Student: What surface of the target does this nanobody cover?

Tutor: It covers a patch of the DifB protein made of strands and neighbouring loops, where aromatic side chains lie among charged ones. All the structures and binding changes we discuss are computed, and none has been checked by measurement.

Student: Here is the target: MPDATDKPGPKPKKPSRAAVAKWERVRAFALDLPGATEEFPWGESVAKIHKKVFVFLGVADGSYPLGVTVKLTDEVTHTHALTAPGAEPAGYGLGRSGWVRIPLEEKGAPSAELLCDWVEESYRTIAPKKRVAELDDTRSG

And the starting nanobody: QLQLVESGGGLVQAGGSMRLSCAASRNFDIIGMGWHRQAPGKQRELVAKIFLTGISYADSVKGRFTISRDNTKNTVYLQMNSLKVEDTAVYYCAAILDYTLPIYWGQGTQVTVSS

Computed backbone of the complex, before any changes:
């Protein structure tokens, strides 16, 4: 019985100011991508494009461990993301489709810049080609 | 279309244990699964969830209930220990897909805790 334990982990501690600032930067970056919208299923922030989630942002209020979850289907990038401290294939079976959860409270957590690169890659994987072209146009100017 | 099939409910004495199961008919695009319950005359409340961000519980069940999953079968479980009469409710499996964010619901299974 692999899941017969009845122990939830201890409640998460409030995230550090530095971790929250990193999270806010990643969230702002995600919502600035072409056509991105934010929704709050079960009270947790997600960013969507064309009805599909491309990043799970969770909450920053300390009620849940701070982290971001992105879809990384390129093998090299996926493997790289899994080397981040505490990173794991996303819970609930989505790891088979390339989703990786990256904790932000761990010592050695990735930089905001790297996290934003992974968010953009997730967006490029999920978004319609027209939206990716819009993004490319903003980058070429 | 996504179907959720619940099992494991029934009658149990206070202090006892019960395990609920919920199997999803397909494994595409699920971003979260969890359990809600609705006691008579009350609003449906979230009891436990697994989201890509992790696991959380309602305060009223922390330490007594454990949610878990079997990734190979798209199945979520709710292990309920130290049951109280107040846990009497219809328990609903719930799922969220990344394509739509309304909650998908199972049919519900009755859990009755007798004193």
């Amino acid at each position: 019985m692999p899941d017969a334990t009845d122990k939830p982990g201890p409640k998460p501690k409030k995230p550090s100011r530095a971790a929250v600032a990193k999270w806010e930067r990643v969230r702002a970056f995600a919502l600035d991508l072409p056509g991105a919208t934010e929704e709050f299923p079960w009270g947790e922030s997600v960013a969507k494009i064309h009805k599909k989630v491309f990043v799970f942002l969770g909450v920053a209020d300390g009620s849940y461990p701070l982290g971001v979850t992105v879809k990384l289907t390129d093998e090299v990038t996926h493997t790289h993301a899994l080397t981040a401290p505490g990173a794991e294939p996303a819970g609930y079976g989505l790891g088979r489709s390339g989703w990786v959860r990256i904790p932000l409270e761990e010592k050695g957590a990735p930089s905001a810049e790297l996290l934003c690169d992974w968010v953009e890659e997730s967006y490029r994987t999920i978004a319609p080609k027209k939206r990716v072209a819009e993004l490319d146009d903003t980058r070429s100017g | 279309q996504l179907q959720l099939v619940e099992s494991g409910g029934g009658l149990v004495q206070a202090g006892g244990s019960m395990r609920l199961s919920c199997a999803a008919s397909r494994n595409f695009d699920i971003i979260g699964m969890g359990w809600h319950r609705q006691a008579p005359g009350k609003q449906r409340e979230l009891v436990a969830k697994i989201f890509l961000t992790g696991i959380s519980y309602a305060d009223s069940v922390k330490g007594r209930f454990t949610i878990s999953r079997d990734n190979t079968k798209n199945t979520v479980y709710l292990q309920m220990n130290s049951l109280k009469v107040e846990d009497t409710a219809v328990y609903y499996c719930a799922a969220i897909l990344d394509y739509t964010l309304p909650i998908y619901w199972g049919q519900g299974t009755q859990v009755t805790v007798s004193s």

Numbering runs sequentially along each chain, not by an antibody scheme. What does D98Y do in CDR3?

Tutor: The binder's Asp98 only grazes target Lys51, Lys52 and Val53. With tyrosine, predicted affinity is higher, and this becomes the working design. The pose shifts, and Tyr98 lies against target Lys52, Val53, Phe56 and Trp99, hydrogen bonding to the Val53 backbone. The ring probably covers nonpolar surface that aspartate cannot.

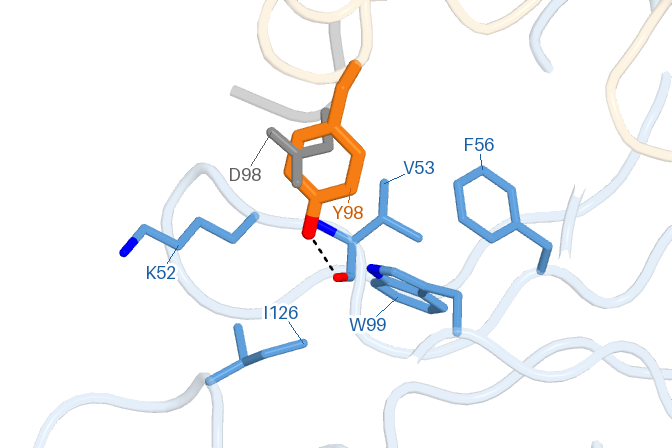
D98Y by target Lys52, Val53, Phe56 and Trp99, with the old side chain gray, the new one orange and target residues blue. Here and below, any dashes link polar atoms that lie close in one sampled model; the discussion ignores those that don't recur across predictions.

Student: And Y57L in CDR2?

Tutor: Binder Tyr57 has no lasting contact with DifB. Predicted affinity is essentially unchanged, so tyrosine stays. Leucine makes no lasting contact either, which likely explains the indifference.

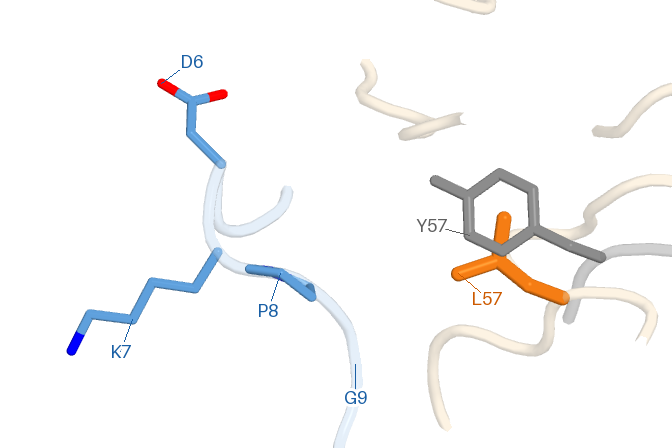
Y57L with target Asp6, Lys7, Pro8 and Gly9.

Student: What about M33I/F51Y?

Tutor: In CDR1, Met33 rests on target Tyr92 and hydrogen bonds to it through its backbone, while Phe51 in CDR2 meets target Pro41, Trp42 and Glu44. The mutant is inferior by the score and is dropped. Ile33 hardly reaches Tyr92, Tyr51 leaves Pro41, and binder Tyr98 loses target Lys52 and Val53, although binder Arg69 gains polar contacts. Either mutation could be responsible.

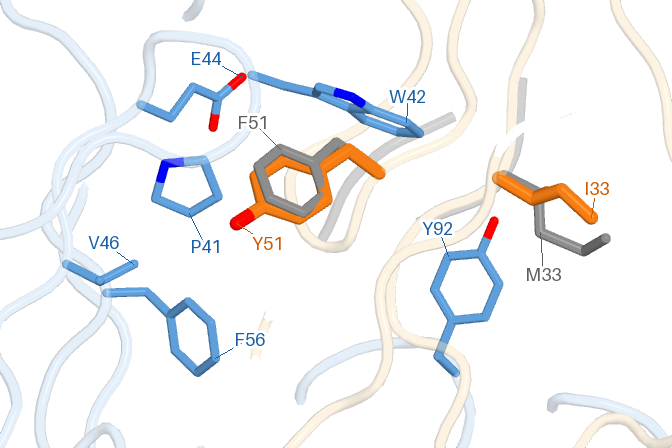
M33I/F51Y with target Pro41, Trp42, Glu44 and Tyr92.

Student: How does I31W/S56M fare?

Tutor: Ile31 in CDR1 sits against target Phe56 and Leu94, and Ser56 in CDR2 against target Tyr64. Predicted affinity is far lower. Both replacements keep those partners, and Trp31 adds target Val53, but contacts elsewhere disappear, including binder Ile96 with target Pro41. Added bulk may disturb the fit, though this pair cannot tell us where.

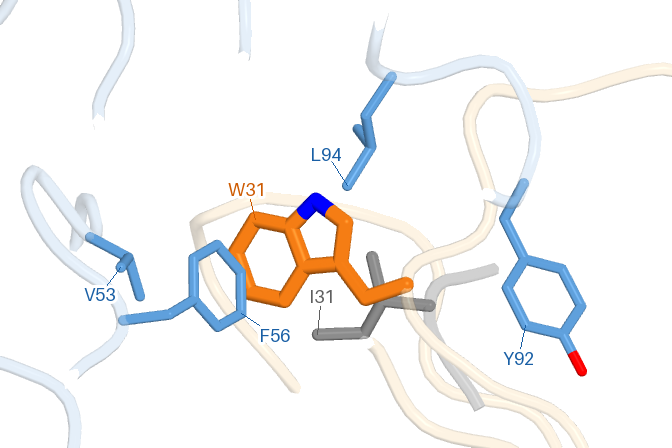
I31W from the double mutant, with target Val53, Phe56, Tyr92 and Leu94.

Student: And I31W alone?

Tutor: It replaces the same isoleucine on target Phe56 and Leu94. Again predicted affinity is much lower, so Ile31 stays. No reliable pose emerges, leaving no contacts to interpret, but tryptophan alone suffices for a large loss, perhaps because it is too big.

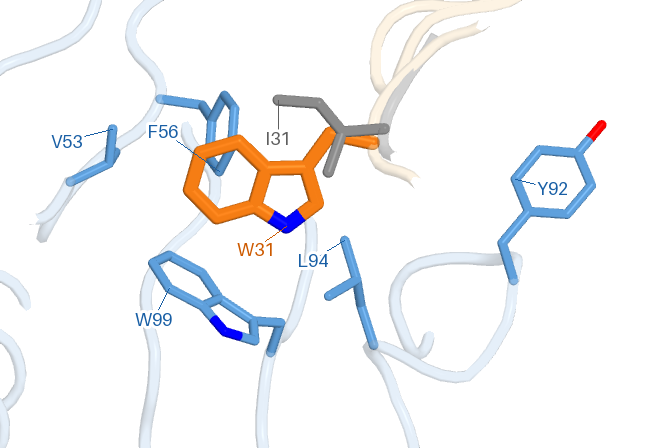
I31W with target Val53, Phe56, Leu94 and Trp99.

Student: What happens with G34M in CDR1?

Tutor: Binder Gly34 just brushes target Trp42. By the score, the mutant is inferior. Met34 does reach Trp42, but the binder's His36 loses that ring, and its Met33 loses the backbone hydrogen bond to target Tyr92. A side chain here seems to unsettle its neighbours.

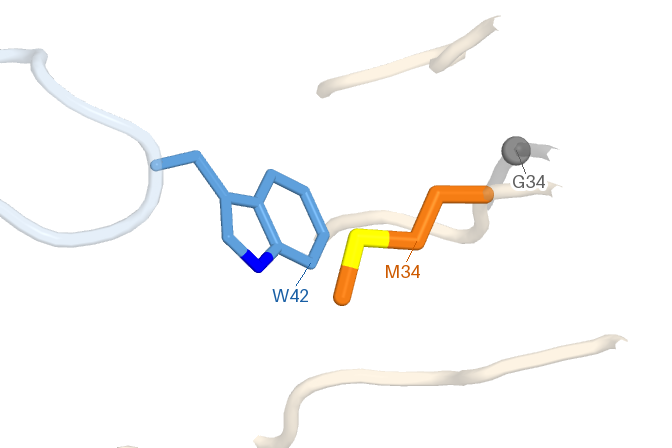
G34M with target Trp42.

Student: What of T53N/G54S in CDR2?

Tutor: Binder Thr53 hydrogen bonds to target Glu44, and Gly54 skims target Tyr64. Predicted affinity is far higher, and both mutations join the working design. Asn53 hydrogen bonds to target Glu88 and the backbones of Pro89 and Gly91, and lies against Ala90 and Arg101. Ser54 finds no steady partner. An amide can both donate and accept hydrogen bonds, which plausibly suits this loop, but neither mutation is tested alone.

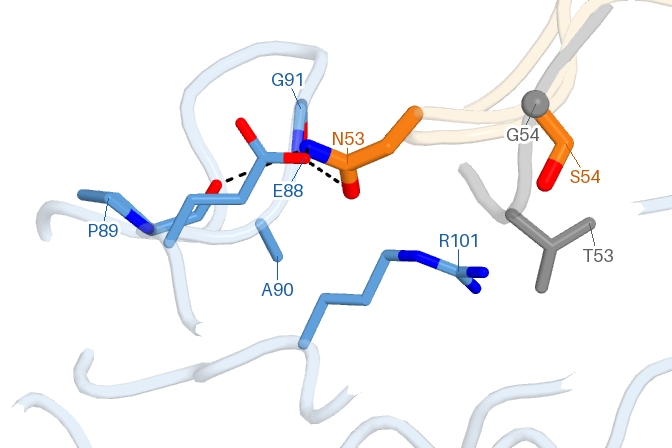
T53N/G54S, with the old binder laid onto the new pose, by target Glu88, Pro89, Ala90, Gly91 and Arg101.

Student: What does I31Q do?

Tutor: Binder Ile31 still touches target Phe56 and Leu94. Glutamine is far inferior by the score. It keeps both partners, but binder Lys49 loses its hydrogen bond to the target's Trp42 backbone. A polar amide probably suits this oily spot poorly. Taken with tryptophan, that suggests both size and polarity matter.

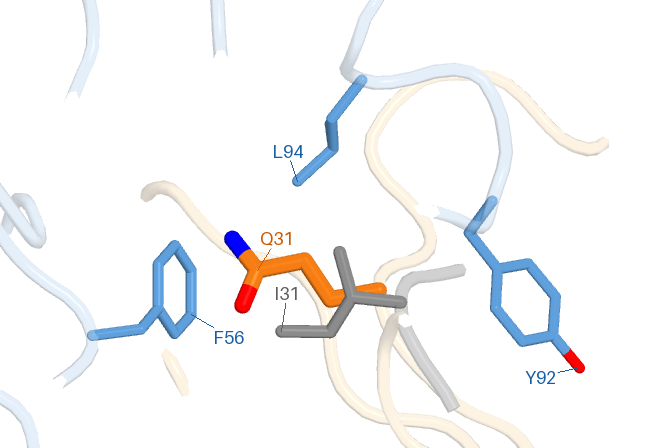
I31Q with target Phe56, Tyr92 and Leu94.

Student: And next door, G32D?

Tutor: Binder Gly32 makes only glancing contact with target Trp42 and Tyr92. Aspartate leaves predicted affinity far lower, and the complex cannot be placed with confidence. One guess is that a charge between these aromatic residues is costly.

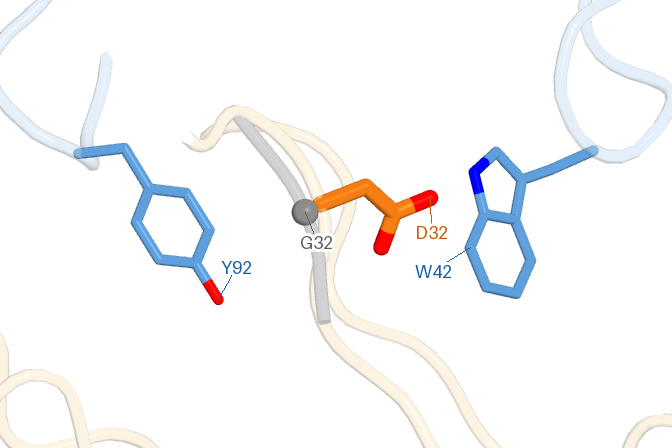
G32D with target Trp42 and Tyr92.

Student: How about F51R?

Tutor: Binder Phe51 lies across target Pro41, Trp42 and Glu44. Predicted affinity is much lower with arginine. It forms a salt bridge with Glu44 but gives up Pro41 and Trp42, and binder His36 loses a hydrogen bond to Trp42. The charge pair apparently cannot repay the lost ring packing.

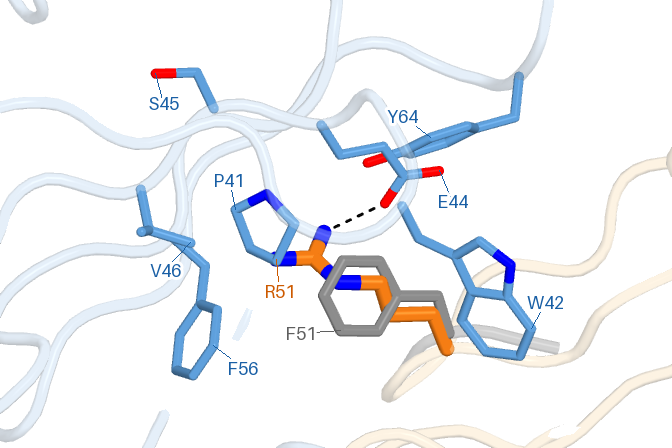
F51R with target Pro41, Trp42, Glu44 and Phe56.

Student: What comes of I96F in CDR3?

Tutor: Binder Ile96 also nestles against target Pro41 and Trp42. The score rates this mutant far inferior. Phe96 keeps both, but binder Ala94 comes off Trp42 and binder Leu101 off Pro41. The larger ring may crowd them out.

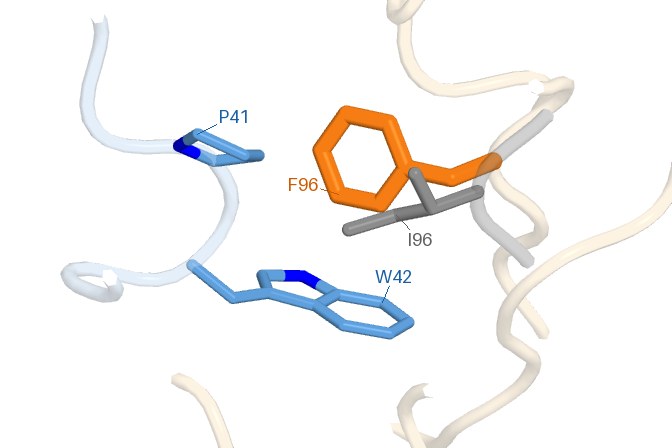
I96F with target Pro41 and Trp42.

Student: And G34W?

Tutor: The working design still has Gly34, faintly touching target Trp42. Predicted affinity is far lower. Trp34 has no stable target contact, while binder Met33 and His36 lose their hydrogen bonds to target Tyr92 and Trp42. As with methionine, there seems to be too little room.

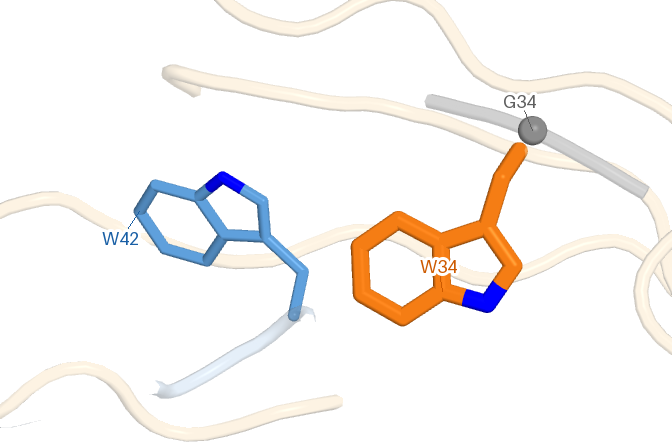
G34W with target Trp42.

Student: What does I31P/Y98G give?

Tutor: Binder Ile31 contacts target Phe56 and Leu94, while Tyr98 covers target Val53, Phe56 and Trp99 and bonds to the Val53 backbone. The pair is far inferior by the score. Pro31 keeps its partners, but Gly98 holds nothing, the pose shifts, and binder Ile30 and Met33 leave target Tyr92. New hydrogen bonds elsewhere evidently do not compensate. Losing the ring is a plausible cause, though proline may also distort CDR1.

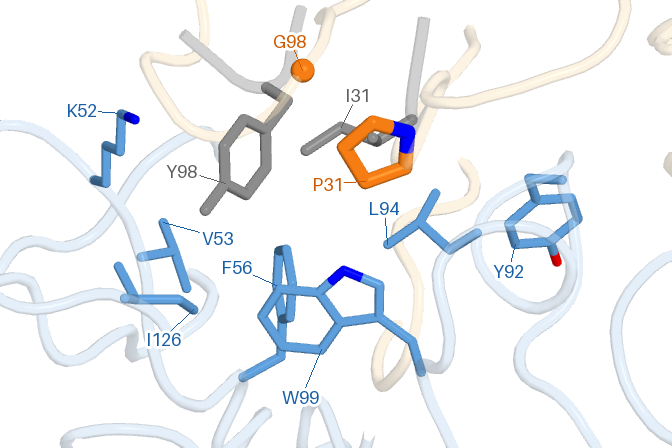
I31P/Y98G with target Val53, Phe56, Tyr92, Leu94 and Trp99.

Student: And L52H in CDR2?

Tutor: Binder Leu52 leans on target Phe56. With histidine, predicted affinity is much lower. His52 still meets that ring, but binder Tyr98 no longer does, and binder Lys49 loses its bond to the target's Trp42 backbone. A polar ring likely fits here less well than leucine.

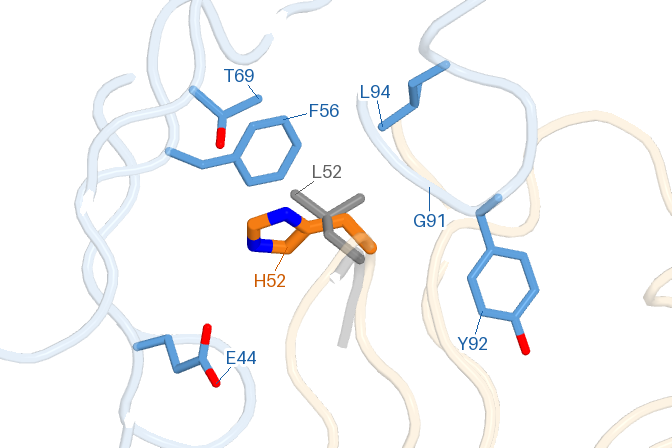
L52H with target Glu44, Phe56, Thr69 and Leu94.

Student: What about G32A?

Tutor: Binder Gly32, as before, scarcely reaches target Trp42 and Tyr92. Alanine is superior by the score and enters the working design. It settles against Trp42, as does framework Leu46, and the backbone of binder Ile50 bonds to Tyr92. Binder His36 loses its hydrogen bond to Trp42, and Phe51 its packing there. A methyl group probably fills a small gap that cannot accept the larger, charged aspartate.

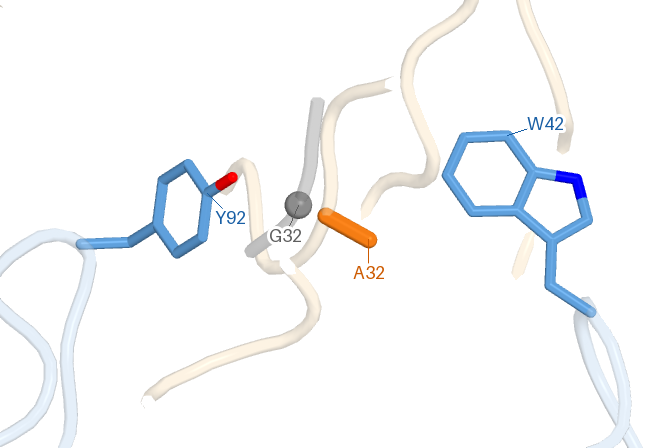
G32A with target Trp42 and Tyr92.

Student: How does N53D/Y99E compare?

Tutor: Binder Asn53 bonds to target Glu88 and the Pro89 and Gly91 backbones, and Tyr99 in CDR3 rests on target Lys51 and Lys52. Predicted affinity is about level, so the working design stands. Asp53 loses the Glu88 and Pro89 bonds, keeps the one to Gly91, and bonds through its backbone to target Tyr64. Glu99 stays against both lysines. The mutations may each be neutral, or they may offset one another.

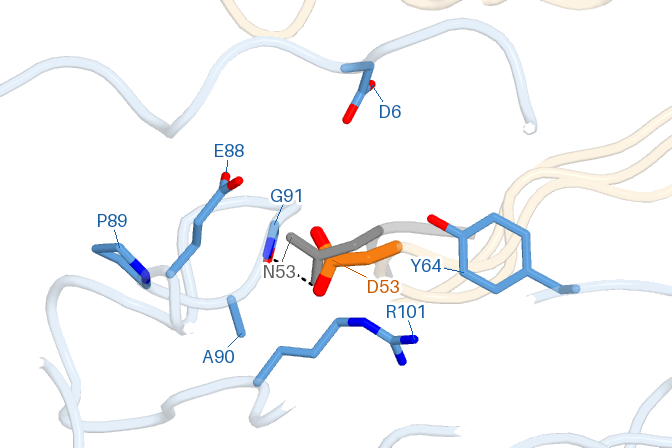
N53D with target Tyr64, Glu88, Ala90, Gly91 and Arg101.

Student: Which design is best overall?

Tutor: The one carrying G32A/T53N/G54S/D98Y. Its modelled interface is confident, and its predicted affinity is far higher than at the start. Its sequence is: QLQLVESGGGLVQAGGSMRLSCAASRNFDIIAMGWHRQAPGKQRELVAKIFLNSISYADSVKGRFTISRDNTKNTVYLQMNSLKVEDTAVYYCAAILYYTLPIYWGQGTQVTVSS

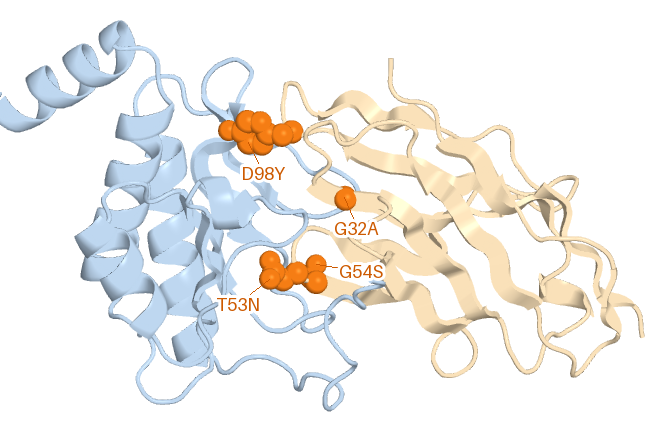
The whole final complex, with the target pale blue, the binder pale orange and the side chains of G32A/T53N/G54S/D98Y as orange spheres.

Student: So what does DifB want from a binder?

Tutor: The predictions favor closely fitted, mostly nonpolar packing around its aromatic residues. Target Phe56 takes binder Ile31, Phe51, Leu52 and the ring of Tyr98. The target's Pro41 and Trp42 loop takes binder Ala32, His36, Phe51 and Ile96, while target Tyr92 meets binder Met33 and Ile50. The favored polar groups have definite partners: binder Lys49 with target Glu44, and Asn53, introduced alongside Ser54, with the target's loop from Glu88 to Gly91.

On the binder, the predictions argue against bulk at 31, 34 and 96, aspartate at 32, arginine at 51, and polar replacements at 31 and 52. They favor filling small gaps while leaving the neighbouring contacts largely in place.